The target was the N-terminal RCK domain of TvoK, a calcium-gated potassium channel from Thermoplasma volcanium. Its binding site was a mostly helical surface, with a hydrophobic strip bordered by loops and by polar, often positively charged residues.

Target sequence: KNHTIICNWNAYTRNIIEGNRDEEAAPIVILSENTDNSEKYQNVFFVKGDCTSEDDLKNAAIEDAARVVIMSDIENNAIPEDLLDAKTLLSIFTVRKLNNAVEIIAEVRDEKNKKHAVSAGATEVLS

Starting sequence of the 65-residue minibinder: MRPILEAEKEVEKMPKTSPKRKLLLDLIDVLKQSVRLGRAEPDADMLKDLLQQAAKIFDFVEAQQ

Predicted complex (target, then binder):
Amino acid sequence: KNHTIICNWNAYTRNIIEGNRDEEAAPIVILSENTDNSEKYQNVFFVKGDCTSEDDLKNAAIEDAARVVIMSDIENNAIPEDLLDAKTLLSIFTVRKLNNAVEIIAEVRDEKNKKHAVSAGATEVLS
Amino acid sequence: MRPILEAEKEVEKMPKTSPKRKLLLDLIDVLKQSVRLGRAEPDADMLKDLLQQAAKIFDFVEAQQ
């Protein structure tokens, strides 16, 4: 409820959580297939799954989320590096399908995909 | 809106039981709603590339099954 969903648990996500975790921070749901060292952080909840899955997004309460941050799934060895942005784009579409109003912040690796991310429904794109 | 409607017609030619068809039609519905809300509308080339990338990652994910 008014929480932030972060797609894909990676080194960058870990640094943000560990470096900026205040007692009063808003709830964060990590939706990732990688839940290694899912240590207990205050107001951070881990859900194993993938943001390209409608069911997994519903398990993370996508319909009630205030924001979705989609990080590149760079630590997933099963996904070729040249398909990481395509997975990000599909994740944006899936989120937007389930919640037409939510703020979507997405990371793309290739500059050419910034416009694609906006077309897919992202409200802000990081590279 | 015309490039989106044209792409929709091409996707509708796929077998009705195809999960890829449903994915692409759902994506098209998202794009239609974005246009109705005044958000950015892709041109025909961008739409084609966007749909091709979605299909590519879908095929890759299915291969993992």

The binder's second helix lay across target Phe93 and Lys97, while its third ran from target Lys115 and His116 toward Leu83. All structures and binding effects described here were predicted by a model, and experiments might give different results.

The first design changed Leu50 to His and Ile57 to Gln, both in the third helix, and predicted binding was reduced. Leu50 had rested against target Phe93 and His116, and Ile57 against target Leu83, Ala86, Lys87 and Leu90. The variant could not be placed reliably, perhaps because polar side chains suited this greasy strip poorly.

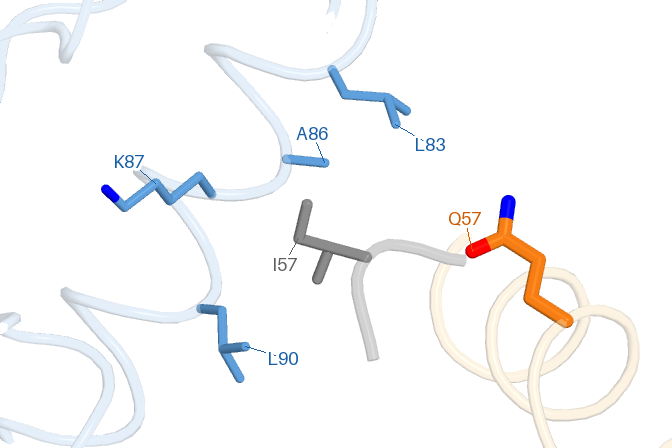
Ile57 to Gln, overlaid on the earlier pose, with the old side chain gray, the new one orange, and target Leu83, Ala86, Lys87 and Leu90 blue. Only one of the repeated predictions is pictured each time, with dashes for its possible hydrogen bonds; the discussion ignores those that don't recur across predictions.

Changing Leu27 to Ile in the second helix was predicted to be beneficial. Both isomers touched target Phe93, so the contacts did not explain the difference, although branching nearer the backbone may have altered the fit. This became the best design so far.

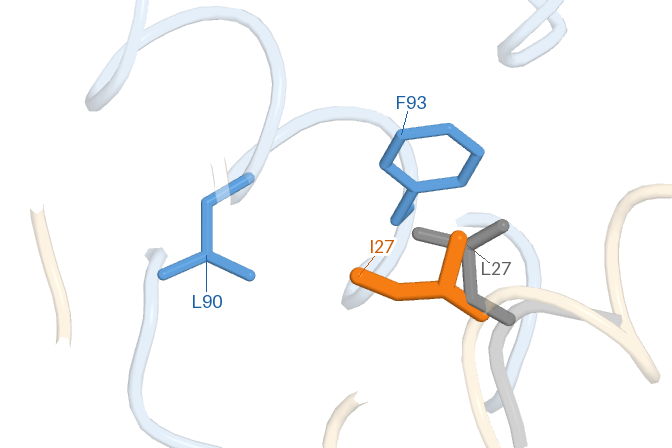
Leu27 to Ile beside target Leu90 and Phe93.

Asp26 to Glu, together with Met46 to Leu, was predicted to weaken binding greatly. Asp26 in the second helix had formed a salt bridge with target Lys97, and Met46 in the third had lain against target Lys115 and His116. Both changes were chemically conservative, yet the variant had no dependable pose, leaving the cause unclear.

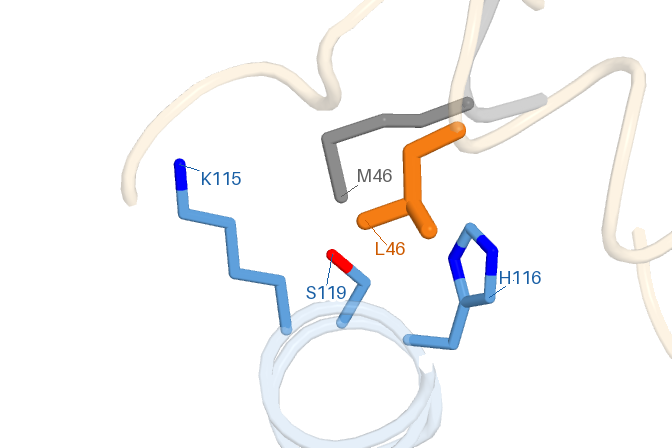
Met46 to Leu, overlaid on the earlier pose, near target Lys115, His116 and Ser119.

Near the binder's C-terminus, Gln64 to Asn was predicted to be neutral. Glutamine had only grazed target Ala78 and the shorter asparagine made no lasting contact, so there was probably little to lose. Gln64 stayed.

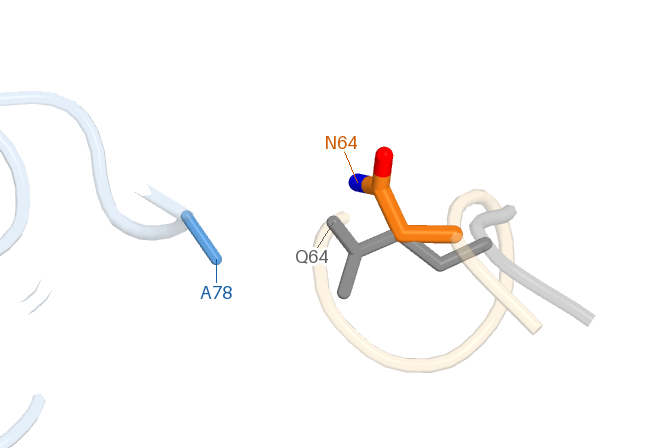
Gln64 to Asn near target Ala78.

Ala54 to Met, in the third helix, was predicted to strengthen binding. Alanine had made no consistent contact, whereas methionine reached target Ala86, Leu89, Leu90 and Phe93, its long, flexible side chain probably filling space over the hydrophobic strip. Elsewhere, binder Ser34 and the backbone of binder Ala40 gained hydrogen bonds to target Ser119. Met54 was carried forward with Ile27.

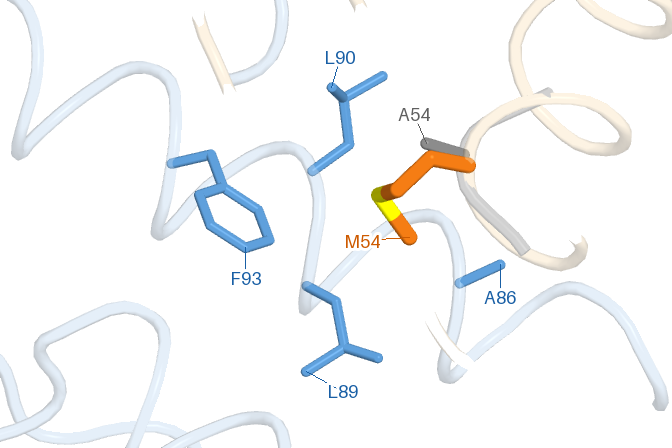
Ala54 to Met among target Ala86, Leu89, Leu90 and Phe93.

With Asp26 to Leu and Met54 to Ser, predicted binding was sharply reduced. Leucine could not form the salt bridge to target Lys97, and serine was presumably too small and polar to cover the strip as methionine had. No reliable pose emerged, and the two effects could not be separated.

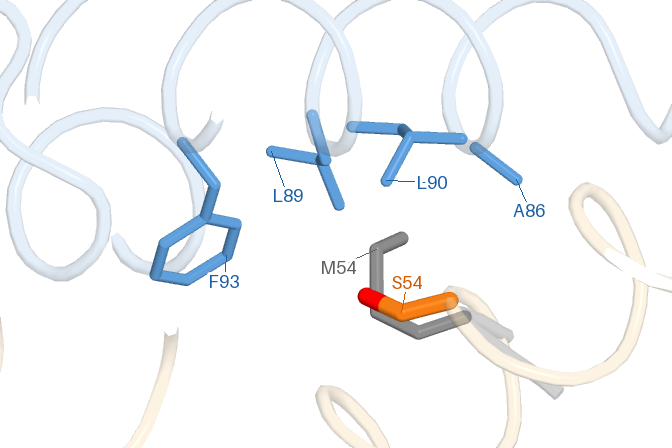
Met54 to Ser with target Ala86, Leu89, Leu90 and Phe93.

In the second helix, Ile27 to Thr and Leu31 to Tyr were together predicted to be very harmful. Threonine still met target Phe93, but tyrosine lost the leucine's contact with that ring and kept only target Ser119. Binder Asp26 also stopped lying against target Lys97. The more polar pair may have made a poorer seat for the target's aromatic ring.

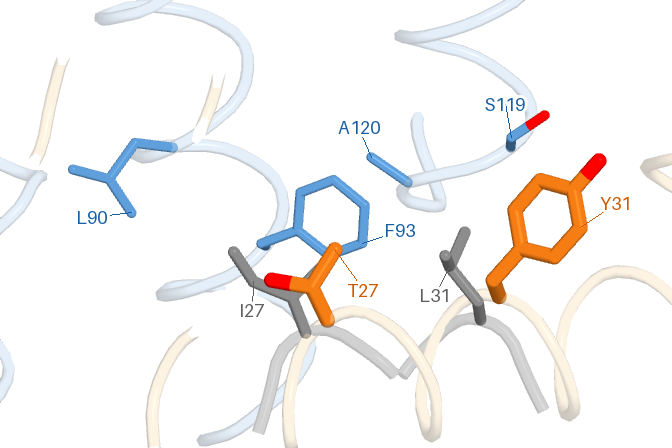
Leu31 to Tyr and Ile27 to Thr near target Leu90, Phe93, Ser119 and Ala120.

Returning Ile27 to Leu was predicted to be deleterious. Either residue again touched target Phe93, so the reason remained hidden, but the preference for isoleucine held with Met54 present. Ile27 was retained.

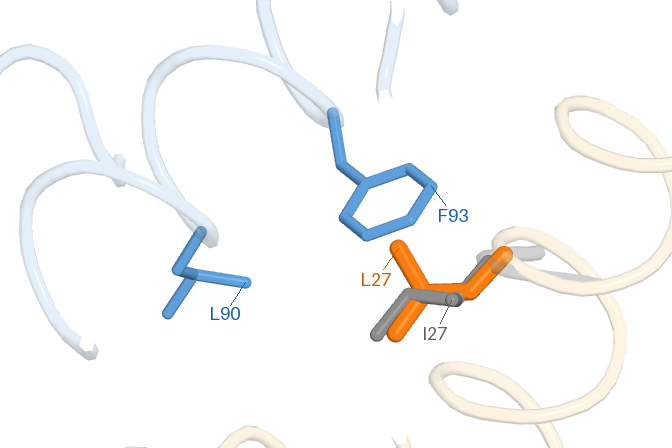
Ile27 to Leu beside target Leu90 and Phe93.

Asp26 to Trp reduced predicted binding. Tryptophan still leaned on target Lys97 but gave up the salt bridge. Two like-charge pairings also disappeared, binder Asp26 with target Glu54 and binder Lys22 with target Lys97, which suggested that the bridge was worth more than the relief from repulsion.

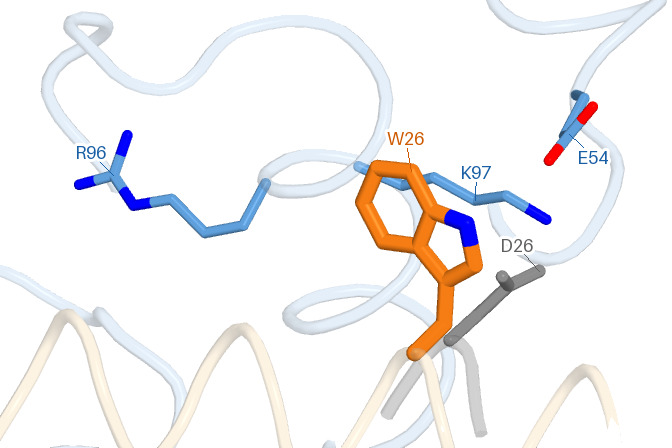
Asp26 to Trp near target Glu54, Arg96 and Lys97.

Shortening Ile57 to Val left predicted binding essentially unchanged. Valine kept the contacts with target Ala86, Lys87 and Leu90, and binder Lys56 picked up target Leu83. A slightly smaller branched hydrophobe apparently sufficed, though the best design so far kept Ile57.

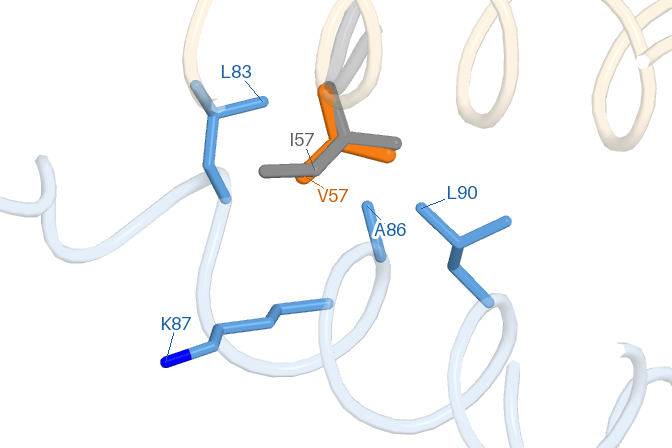
Ile57 to Val with target Leu83, Ala86, Lys87 and Leu90.

The next design combined Ser34 to Asn in the second helix with Met46 to Asp in the third, and predicted binding was improved. Serine had hydrogen-bonded to the backbone of target Ser119, and asparagine reached that of target Ala120 as well. Aspartate kept methionine's contacts with target Lys115 and His116 while adding a salt bridge to the lysine. Nearby, binder Leu37 and Pro42 gained contacts and binder Ala40 lost its hydrogen bond. Either change could have supplied the benefit on this polar rim, and both were carried forward.

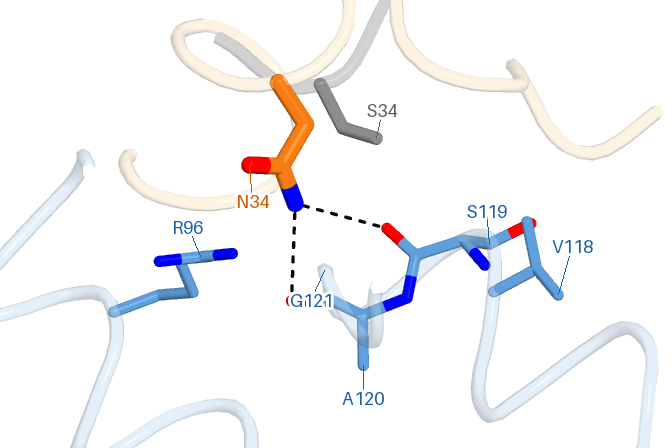
Ser34 to Asn near target Arg96, Ser119 and Ala120.

Gln53 to Leu, in the third helix, was predicted to be harmless. A hydrogen bond to target Asn113 gave way to glancing contacts with target Ala86, Leu89, Asn113 and His116. The bond may have counted for little, or the new contacts may have offset its loss. Gln53 remained.

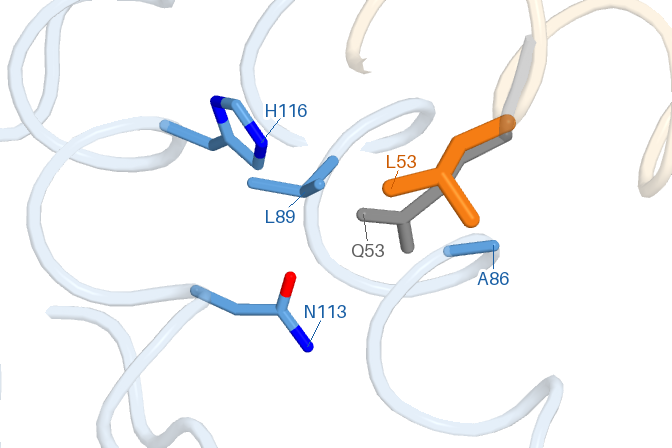
Gln53 to Leu among target Ala86, Leu89, Asn113 and His116.

Pairing Leu31 to Val with Gln53 to Gly was predicted to weaken binding severely. Valine still touched target Phe93, while glycine lost the bond to target Asn113 and only brushed target Ala86. Since leucine at position 53 had shed that bond without penalty, likelier causes were glycine's tendency to loosen a helix, the smaller side chain at position 31, or both.

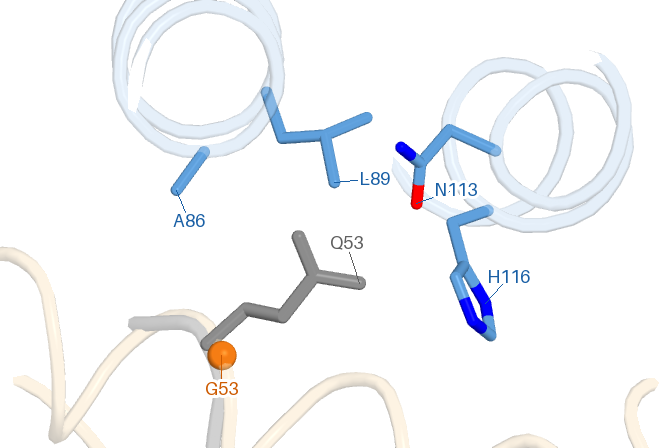
Gln53 to Gly with target Ala86, Leu89, Asn113 and His116.

Ile27 to Val, with Glu41 to Ser in the loop after the second helix, was predicted to be harmful. Valine stayed against target Phe93, and serine lost glutamate's faint contact with target Ser119. Other contacts shifted, with binder Leu37 leaving target Asn100 and binder Asp46 leaving target His116. The binder may have settled differently, but neither change could be singled out.

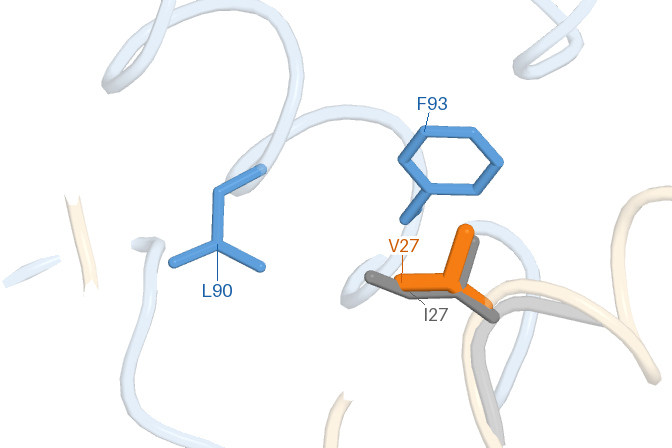
Ile27 to Val beside target Leu90 and Phe93.

When Asp26 to Leu was combined with Ile57 to Ala, predicted binding was reduced. Leucine lay against target Lys97 without a salt bridge. Alanine merely skimmed target Leu83 and Ala86, where isoleucine had engaged both along with target Lys87. Lost charge pairing and thinner hydrophobic cover were both plausible causes.

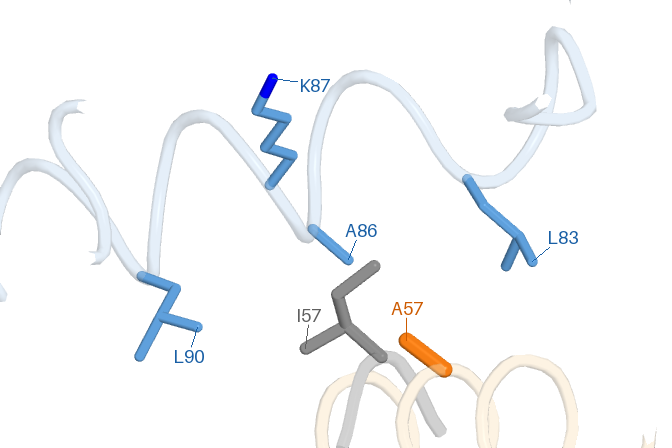
Ile57 to Ala near target Leu83, Ala86, Lys87 and Leu90.

On its own, Asn34 to Lys was predicted to be strongly deleterious. The hydrogen bonds to the backbone of target Ser119 and Ala120 were replaced by simple contact with Ser119, and binder Val30 came away from target Arg96 and Lys97. A long, positive side chain probably fitted badly where a short amide had bonded to the main chain.

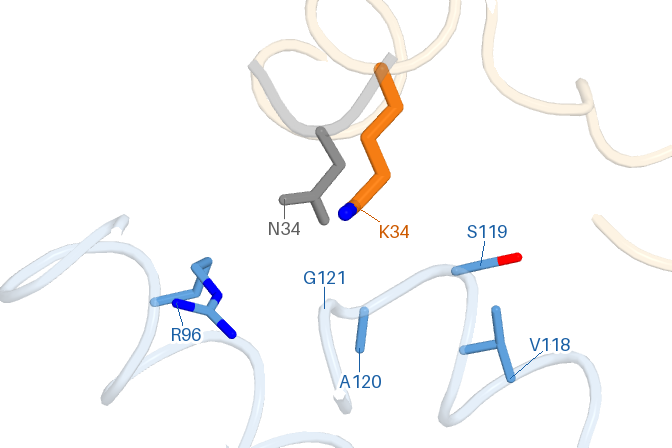
Asn34 to Lys near target Arg96, Ser119 and Ala120.

Leu31 to Val and the loop change Arg39 to Glu were jointly predicted to weaken binding. This time position 31 lost target Phe93. Arginine had lain against target Arg96 and hydrogen-bonded to the backbone of target Asn100, whereas glutamate only grazed target Ser119. Removing the like-charge pairing produced no salt bridge and apparently did not make up for the lost contacts.

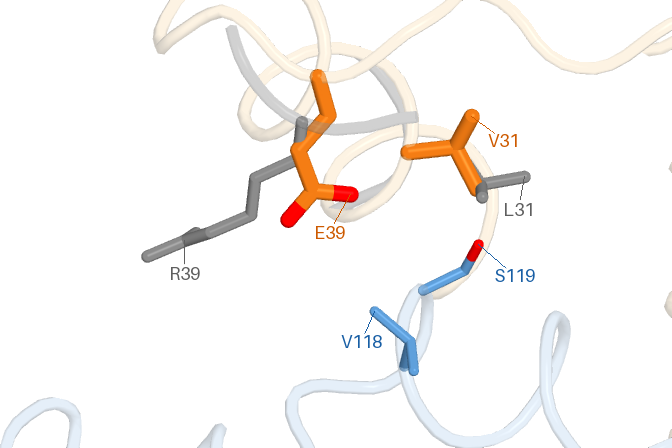
Arg39 to Glu and Leu31 to Val, with the old binder overlaid on the new pose, near target Val118 and Ser119.

Met54 to Phe with Gln64 to Met greatly reduced predicted binding. Phenylalanine kept target Leu89, Leu90 and Phe93 but lost target Ala86, while position 64 still scarcely reached target Ala78. A rigid ring fitting less well than flexible methionine seemed the likelier cause, although it was not tested alone.

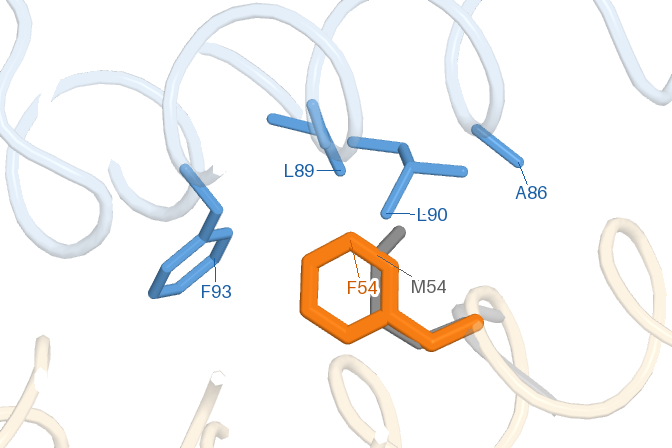
Met54 to Phe among target Ala86, Leu89, Leu90 and Phe93.

Asn34 to Leu was predicted to be highly harmful. Leucine rested against target Arg96 and Ala120 but could not make asparagine's hydrogen bonds, and binder Gln33 and Leu37 both lost target Asn100. Because the two side chains are similar in size, the result pointed to the amide's bonds with the target backbone, as the lysine result had.

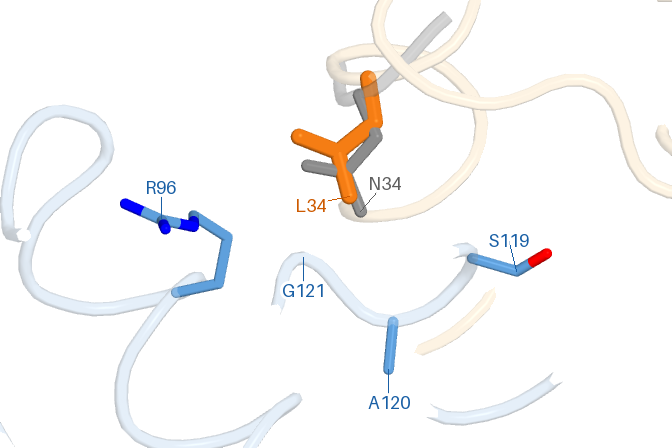
Asn34 to Leu near target Arg96, Ser119, Ala120 and Gly121.

The best design overall carried Leu27 to Ile, Ser34 to Asn, Met46 to Asp and Ala54 to Met. Its predicted binding was greatly improved over the start, and its interface was modelled with confidence.

Final sequence: MRPILEAEKEVEKMPKTSPKRKLLLDIIDVLKQNVRLGRAEPDADDLKDLLQQMAKIFDFVEAQQ

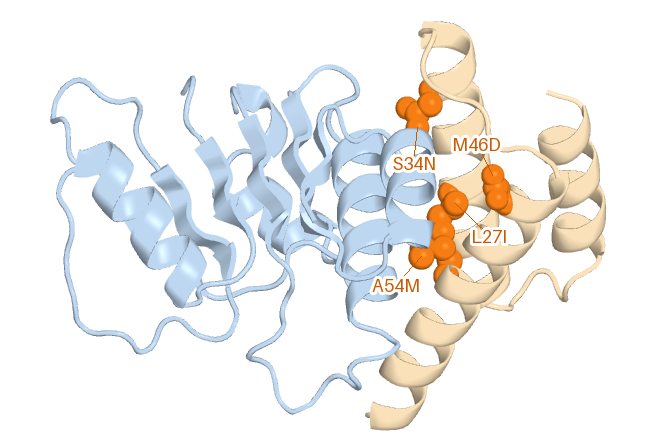
The whole final complex, with the target pale blue, the binder pale orange and the side chains that differ from the start as orange spheres.

The predictions favored a binder that covered target Phe93 and the adjoining strip with aliphatic side chains. Methionine at binder position 54 and isoleucine at 27 had the clearest support, each from a single change. Binder Val30, Leu31 and Leu50 completed the cover of the ring, and either isoleucine or valine served at 57.

Around that core, the predictions favored matched polar groups: asparagine at binder position 34 for the backbone of target Ser119 and Ala120, and aspartate at 26 for target Lys97. Aspartate at 46 for target Lys115 and arginine at 39 for the backbone of target Asn100 were supported only by paired changes. Binder position 53 tolerated leucine, and 64 tolerated asparagine. The clearest choices to avoid were lysine or leucine at 34 and tryptophan at 26. With less certainty, the paired changes also argued against polar or much smaller residues in the hydrophobic core, aromatic rings at 31 or 54, and glycine at 53.